Side-chain edits in a minibinder against a sigma factor-like helix-turn-helix protein

The binder covered a largely helical surface of a sigma factor-like helix-turn-helix DNA-binding protein from Sphingomonadaceae, where nonpolar side chains lay among charged ones. The binder had 67 residues and met this surface mainly with its second and third helices. All structures and outcomes described here came from computation, and none was measured in an experiment.

Target sequence: MTREKPDSATLARLEAAVARMPRLQREIFLAIRLEDLSYAELAKCTGLTAREVERQFAKALEKLCRQMNGGKLHWWERWDWLSRWW

Starting binder sequence: SKIKEILEGLTEAEELAENGNVEEAMTIFQSAFEAFLESGSDEEDEEEALEALRTAFFKLVDMLASQ

This is the structural model for those sequences.
Amino acid sequence: MTREKPDSATLARLEAAVARMPRLQREIFLAIRLEDLSYAELAKCTGLTAREVERQFAKALEKLCRQMNGGKLHWWERWDWLSRWW
Amino acid sequence: SKIKEILEGLTEAEELAENGNVEEAMTIFQSAFEAFLESGSDEEDEEEALEALRTAFFKLVDMLASQ
Repeated sequence: MTREKPDSATLARLEAAVARMPRLQREIFLAIRLEDLSYAELAKCTGLTAREVERQFAKALEKLCRQMNGGKLHWWERWDWLSRWW
Repeated sequence: SKIKEILEGLTEAEELAENGNVEEAMTIFQSAFEAFLESGSDEEDEEEALEALRTAFFKLVDMLASQ
């Protein structure tokens, strides 16, 4: 059923990517993921602006997606909407 | 705007994730976060767009963790 284990390899990549995050990015990611803190609350805690918190979080997630996509990145699957973003 | 385009891509990413197309969903999420980082953060909807992206991405993460 699910014993072919593509989910297990994907989960392991997710965990490894989180562990490799720079400390600030990892703290922000985990606070949002586990404690559901707002960007404003994190800004207060870290001394950053809310905008900087948002950008650090987005950087963490972009890297995480990239690492989870390590074996199969088909750039043509991004063709229409990606070119509209440019 | 880039924020509007990011939100449009989010709908597709959510559908792909719900259908089990994890790799395609991750590609769209990666592109969406890249676009957010390139947007320059001038739009009022910036925080809302990132929150929508986060919610959809964590839904996918929750699905993977439950398997």

Each variant was made from the running best, initially the starting design, and compared with it. Edits always name binder residues.

The first variant was F33L+E47H+F58L. In helix 2, F33 had rested on the target's L61, E62 and C65. In helix 3, E47 had sat near the like-charged target E54, and F58 against the target's F29, I32, R33 and F57. The variant was predicted to bind much more weakly. It had no reliable pose. Shrinking two aromatic side chains may have cost packing, but the edits could not be judged separately.

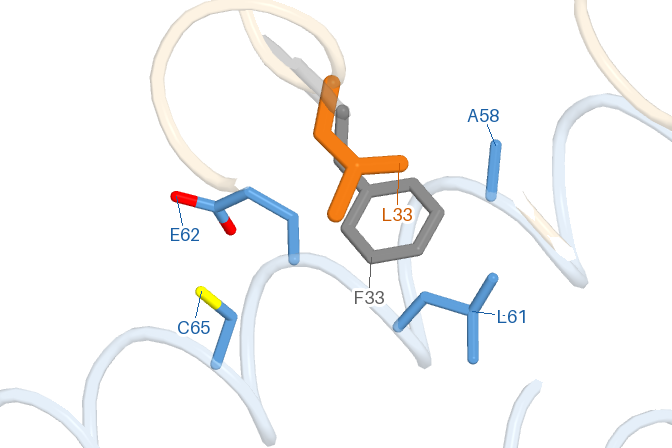
F33L with target A58, L61, E62 and C65, showing the old side chain in gray, the new one in orange and target residues in blue. Each close-up shows one of several predicted models, with close polar atoms joined by dashes; a bond that most other predictions lack is treated as absent in the text.

F58N changed only the ring that lay among the target's F29, I32, R33 and F57. The calculation strongly disfavored it. No dependable pose emerged, probably because a small polar amide could not replace a phenyl ring in this mostly nonpolar site.

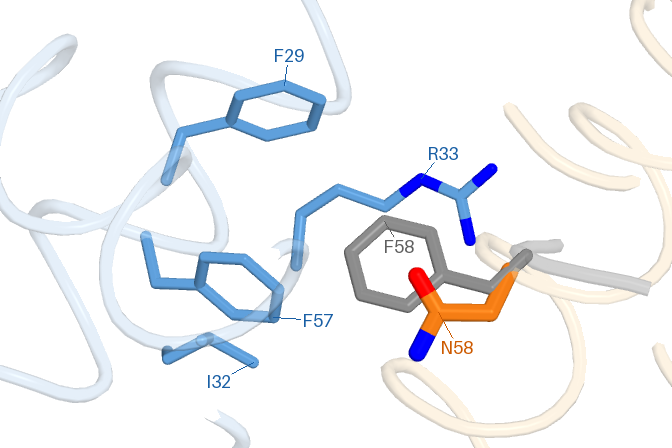
F58N with target F29, I32, R33 and F57.

F33N made the same substitution at the ring covering the target's L61, E62 and C65. The predicted effect was negative. N33 hydrogen-bonded to the backbone of target A58 and binder F29 gained packing on target L61 and C65, while binder Q30 and E34 lost their packing on target E62. The new contacts apparently did not repay the loss of the ring.

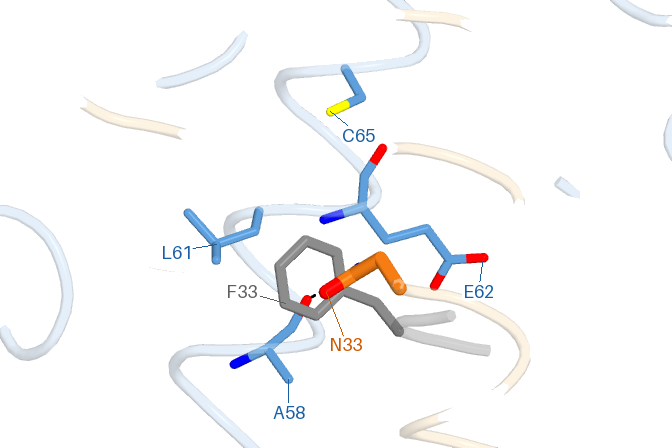
F33N with target A58, L61, E62 and C65.

L50V shortened a helix 3 leucine that had nestled against the target's Y39, E54 and F57. It was computed to be highly unfavorable. The binder could not be placed with confidence. Valine has less reach than leucine, and its branch next to the backbone suits a helix less well.

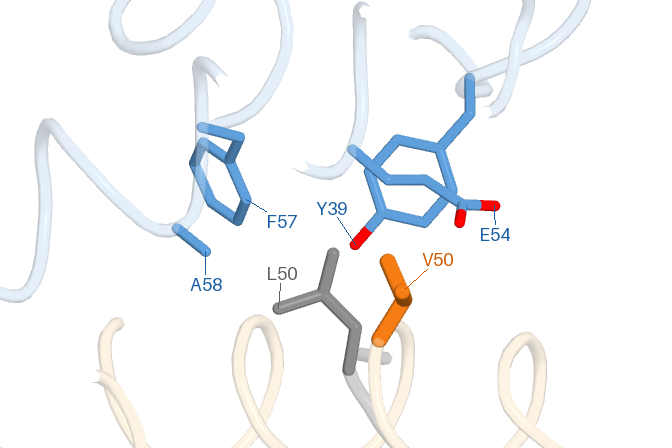
L50V with target Y39, E54, F57 and A58.

L50I replaced the same leucine with its isomer. This variant was expected to be a much weaker binder, and its pose was also uncertain. Isoleucine keeps leucine's volume but branches like valine, so the two results suggested that shape mattered here as well as hydrophobicity.

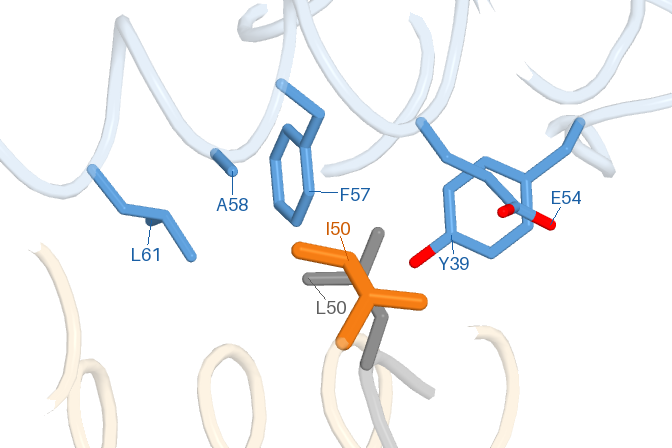
L50I with target Y39, E54, F57, A58 and L61.

E46L removed a helix 3 glutamate that had only grazed target R55. The predicted effect was strongly negative, with no trustworthy pose. So light a contact did not explain this, although an acid may have been useful near the target's R51 and R55.

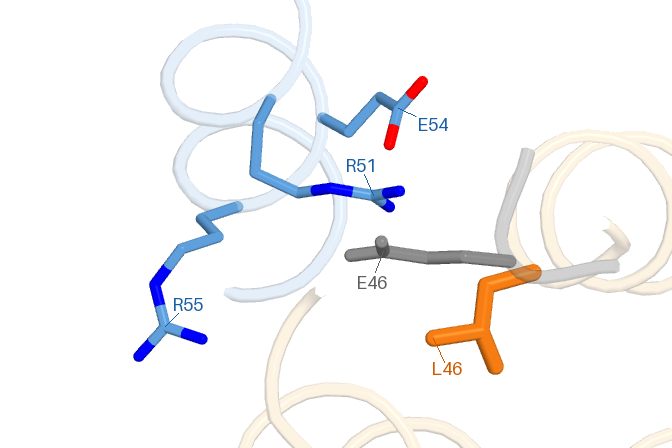
E46L with target R51, E54 and R55.

F29W+L37Y+E51Y introduced larger aromatic side chains. Binder F29 had brushed target C65, and binder E51 target Y39. L37 had lain on the target's R55, A58 and K59, with a backbone hydrogen bond to R55. The combination was heavily disfavored by the calculation and gave no settled pose. Crowding was a possible cause, but no single edit could be blamed.

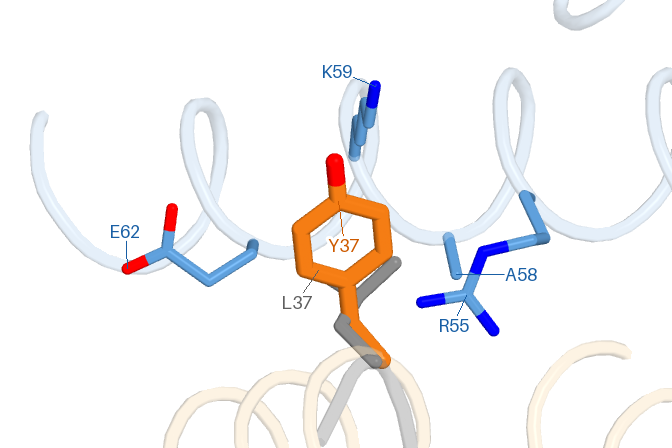
L37Y with target R55, A58, K59 and E62.

In E12K+A32E+E34D, binder E12 and A32 had made no lasting target contact, while E34 had pressed against the like-charged target E62. Binding was predicted to be far weaker, and the pose was unreliable. Aspartate preserved the like charge, and the other edits might have disturbed the binder's own fold, but the cause remained unresolved.

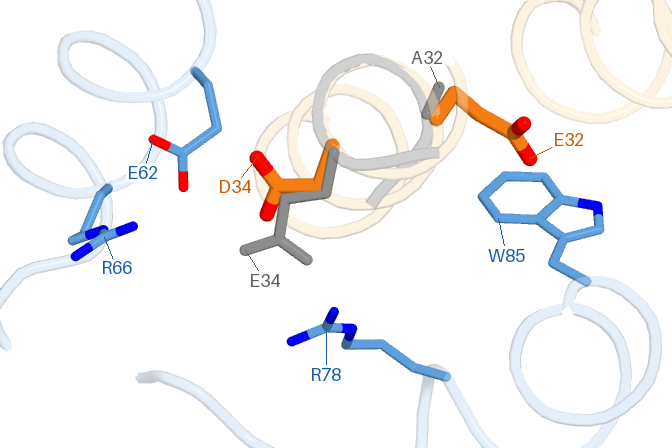
E34D and A32E with target E62, R66, R78 and W85.

S41A removed the hydroxyl from a loop serine lying against target R51. Predicted binding was about unchanged, and the edit was not kept. Alanine made only glancing contact with R51, suggesting that the serine's contact had contributed little.

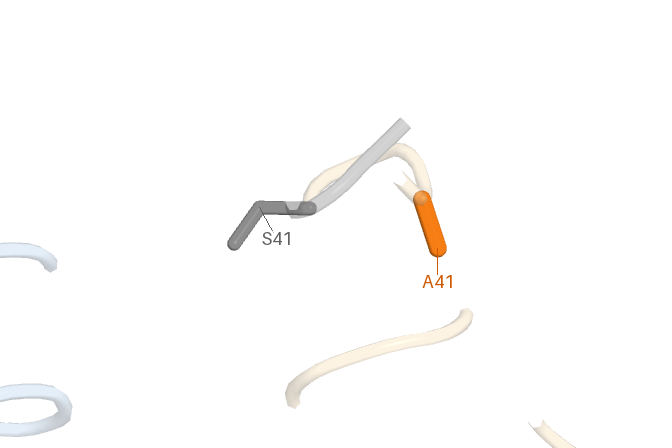
S41A, with no target residue close enough to be drawn.

E23G removed a helix 2 side chain that had just reached target N69. The edit was computed to be very unfavorable and left the pose in doubt. The lost contact seemed too slight to account for this; glycine's flexibility may have weakened the helix at this point.

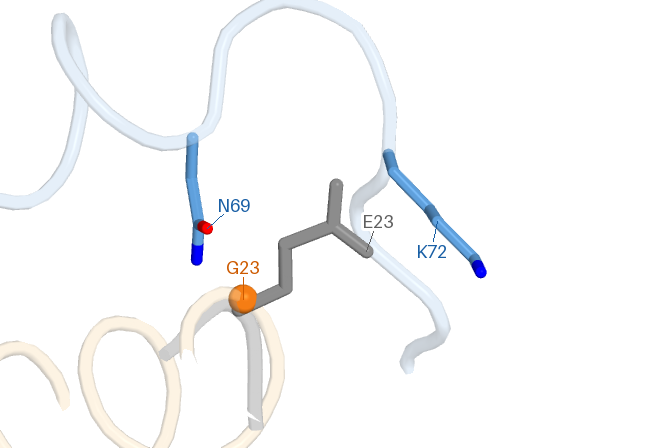
E23G with target N69 and K72.

T27G put glycine one turn further along, where threonine had hydrogen-bonded to target N69 and leaned on target L73 and R78. The calculation favored it, and it became the running best. G27 only skimmed N69 and L73, and binder E34 stopped packing against target E62. Removing the threonine may have relieved crowding, outweighing the lost hydrogen bond.

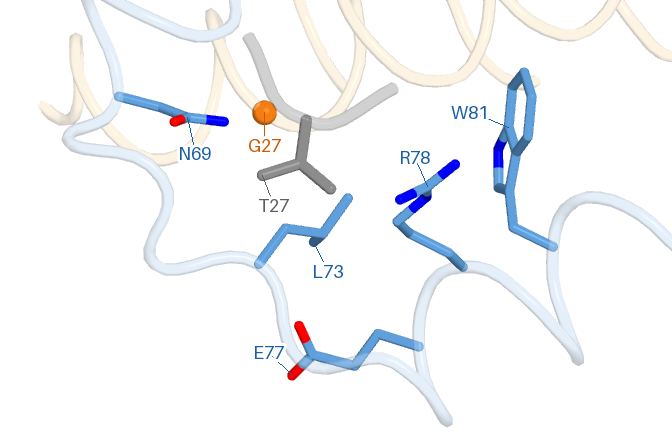
T27G with target N69, L73, E77, R78 and W81.

V22M+E34V+E51V followed on that background. Binder V22 had lightly touched target T10, and binder E51 had no steady partner. E34, still near target E62, now formed a salt bridge with target R78. The variant was expected to be a far weaker binder. No credible pose was found. Losing the salt bridge could have contributed, though that edit was never tested alone.

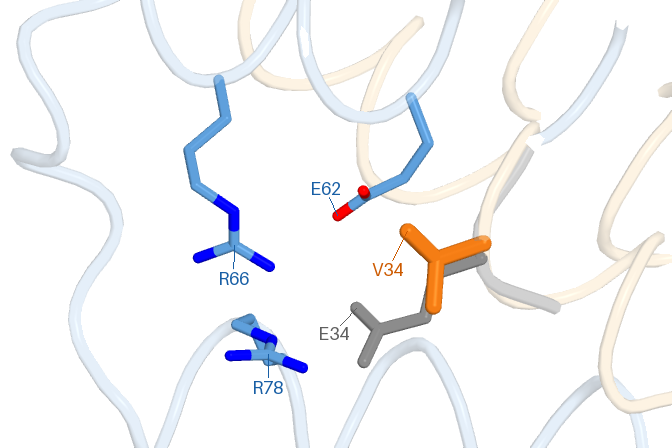
E34V with target E62, R66 and R78.

S31N altered a helix 2 serine resting on target W81. The predicted effect was roughly neutral, so the running best stayed. N31 held no steady target contact, while binder Q30 gained a hydrogen bond to target N69; these changes may have offset each other.

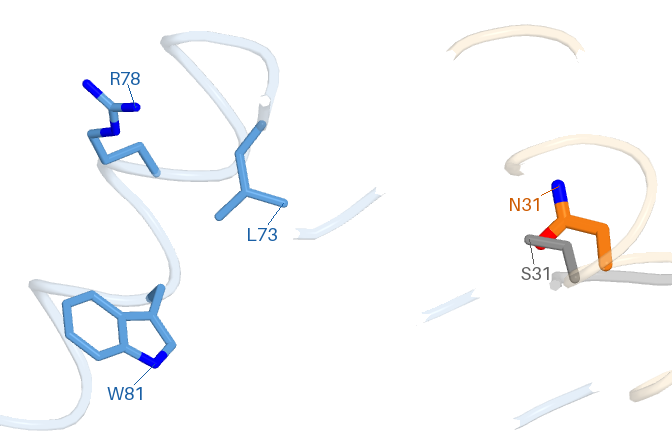
S31N with target L73, R78 and W81.

R54M removed the charge from a helix 3 arginine that had lain along target F57. It was predicted to bind much more weakly. Methionine touched both F57 and L61 of the target, but the pose shifted: binder F58 moved off target F57 and gained target L61, and binder Q30 lost a hydrogen bond to target E62. Arginine may have helped hold the helices in a better position.

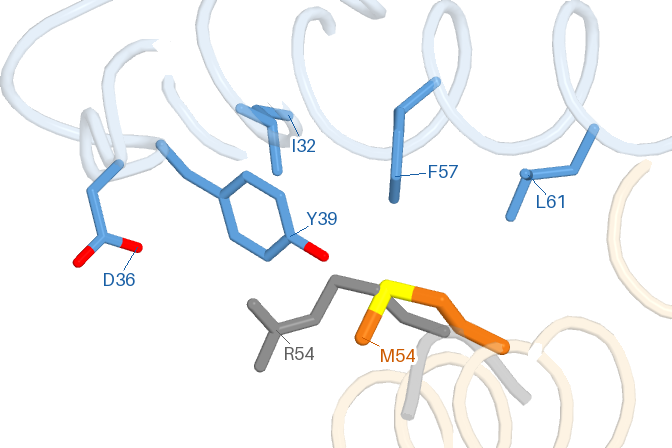
R54M with target I32, D36, Y39, F57 and L61.

S41L returned to the loop serine, which by now had no steady target contact. This edit was computed to be favorable and joined T27G in the running best. Leucine had no steady contact either, but the pose moved. Binder F29 gained packing on target M68, binder E43 met target R51, and binder E46 formed a salt bridge with R51, while binder Q30 left target E62. Since alanine had changed little, the larger leucine may have acted indirectly by reshaping the loop.

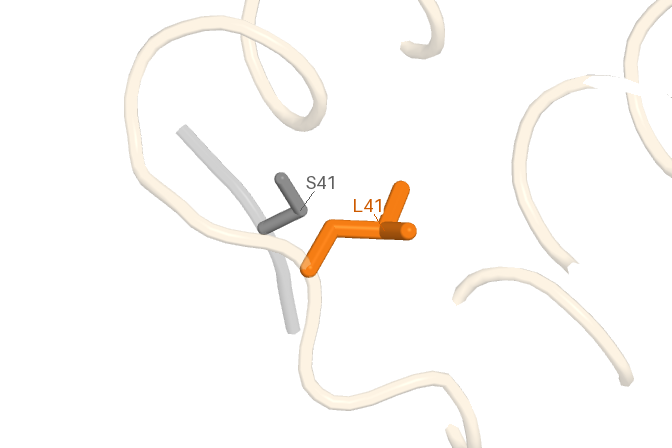
S41L, with no target residue close enough to be drawn.

S31M+L60W+V61D changed binder S31, which lay on target W81, binder L60, which lay on target M68, and binder V61, at the edge of the target's L11, L14 and R33. The predicted effect was sharply negative, and no pose could be trusted. A charge beside the target leucines or added bulk against M68 might have been responsible.

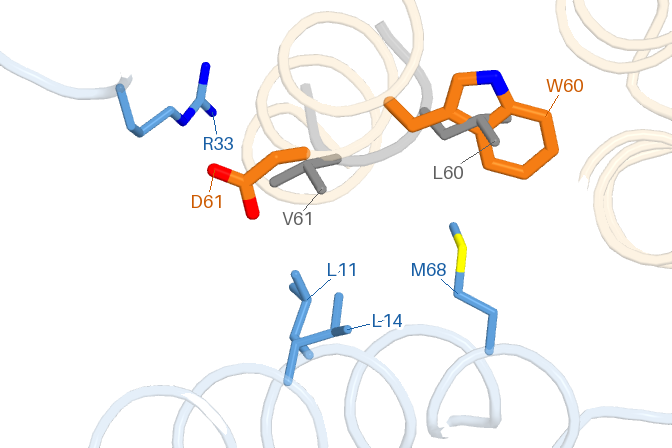
V61D and L60W with target L11, L14, R33 and M68.

M26F exchanged a flexible helix 2 methionine, in contact with target M68, for a rigid ring. The calculation strongly disfavored the exchange. Phenylalanine still lay against M68, so the contacts offered no explanation, though the ring may have fitted less comfortably.

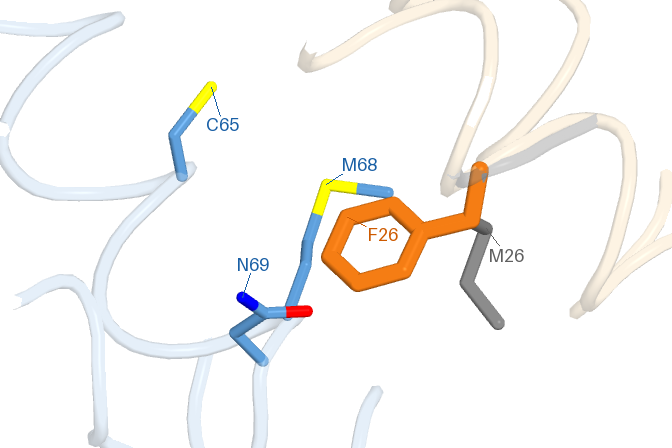
M26F with target C65, M68 and N69.

E43D+V61L+A65E edited both ends of helix 3. E43 had rested against target R51, V61 had skirted the target's L11, L14 and R33, and A65 had scarcely reached target L11. The variant was predicted to bind more tightly and became the running best. D43 formed a salt bridge with target R51, the new leucine packed on target R33, and E65 both lay against target L11 and paired with R33. Better matching of the two arginines probably helped, although no edit could be credited alone.

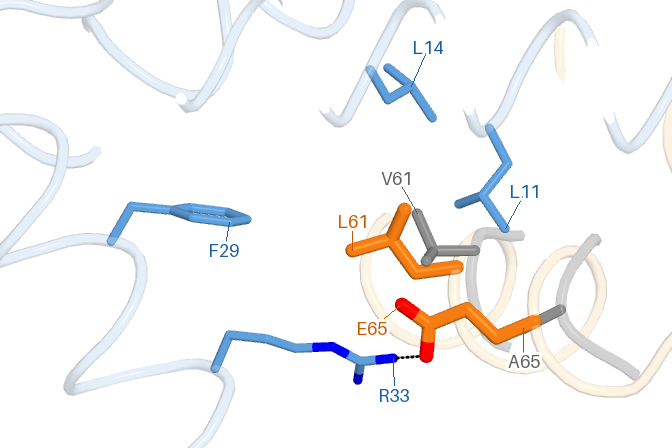
V61L and A65E with target L11, L14, F29 and R33.

The best design overall was therefore T27G+S41L+E43D+V61L+A65E. It had a confidently modelled interface and was expected to be a much stronger binder than the starting design.

Final binder sequence: SKIKEILEGLTEAEELAENGNVEEAMGIFQSAFEAFLESGLDDEDEEEALEALRTAFFKLLDMLESQ

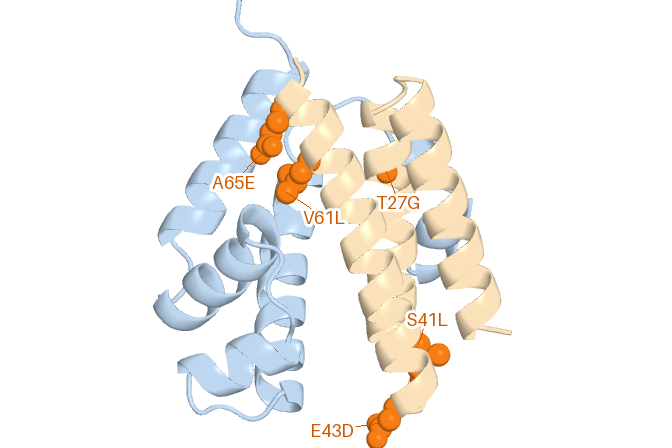
The final complex, with the target in pale blue, the binder in pale orange and side chains that differ from the start as orange spheres.

For this target, the predictions favored a nonpolar center flanked by acids. Binder F33 covered target L61 and C65, binder F58 filled the site formed by target F29, I32, R33 and F57, and binder F57, never edited, lay on target F29, L61, L64 and M68. Around them, the binder did best with leucine at 50, arginine at 54 and methionine at 26. Binder D43 and E46 paired with target R51, and binder D62 and E65 with target R33. Glycine was favored over threonine at binder position 27, and leucine over serine at 41.

The predictions argued against small polar replacements for binder F33 or F58, valine or isoleucine at 50, methionine at 54 and phenylalanine at 26. They also disfavored E23G and E46L, so a faint contact with the target did not mean that a position was free to change.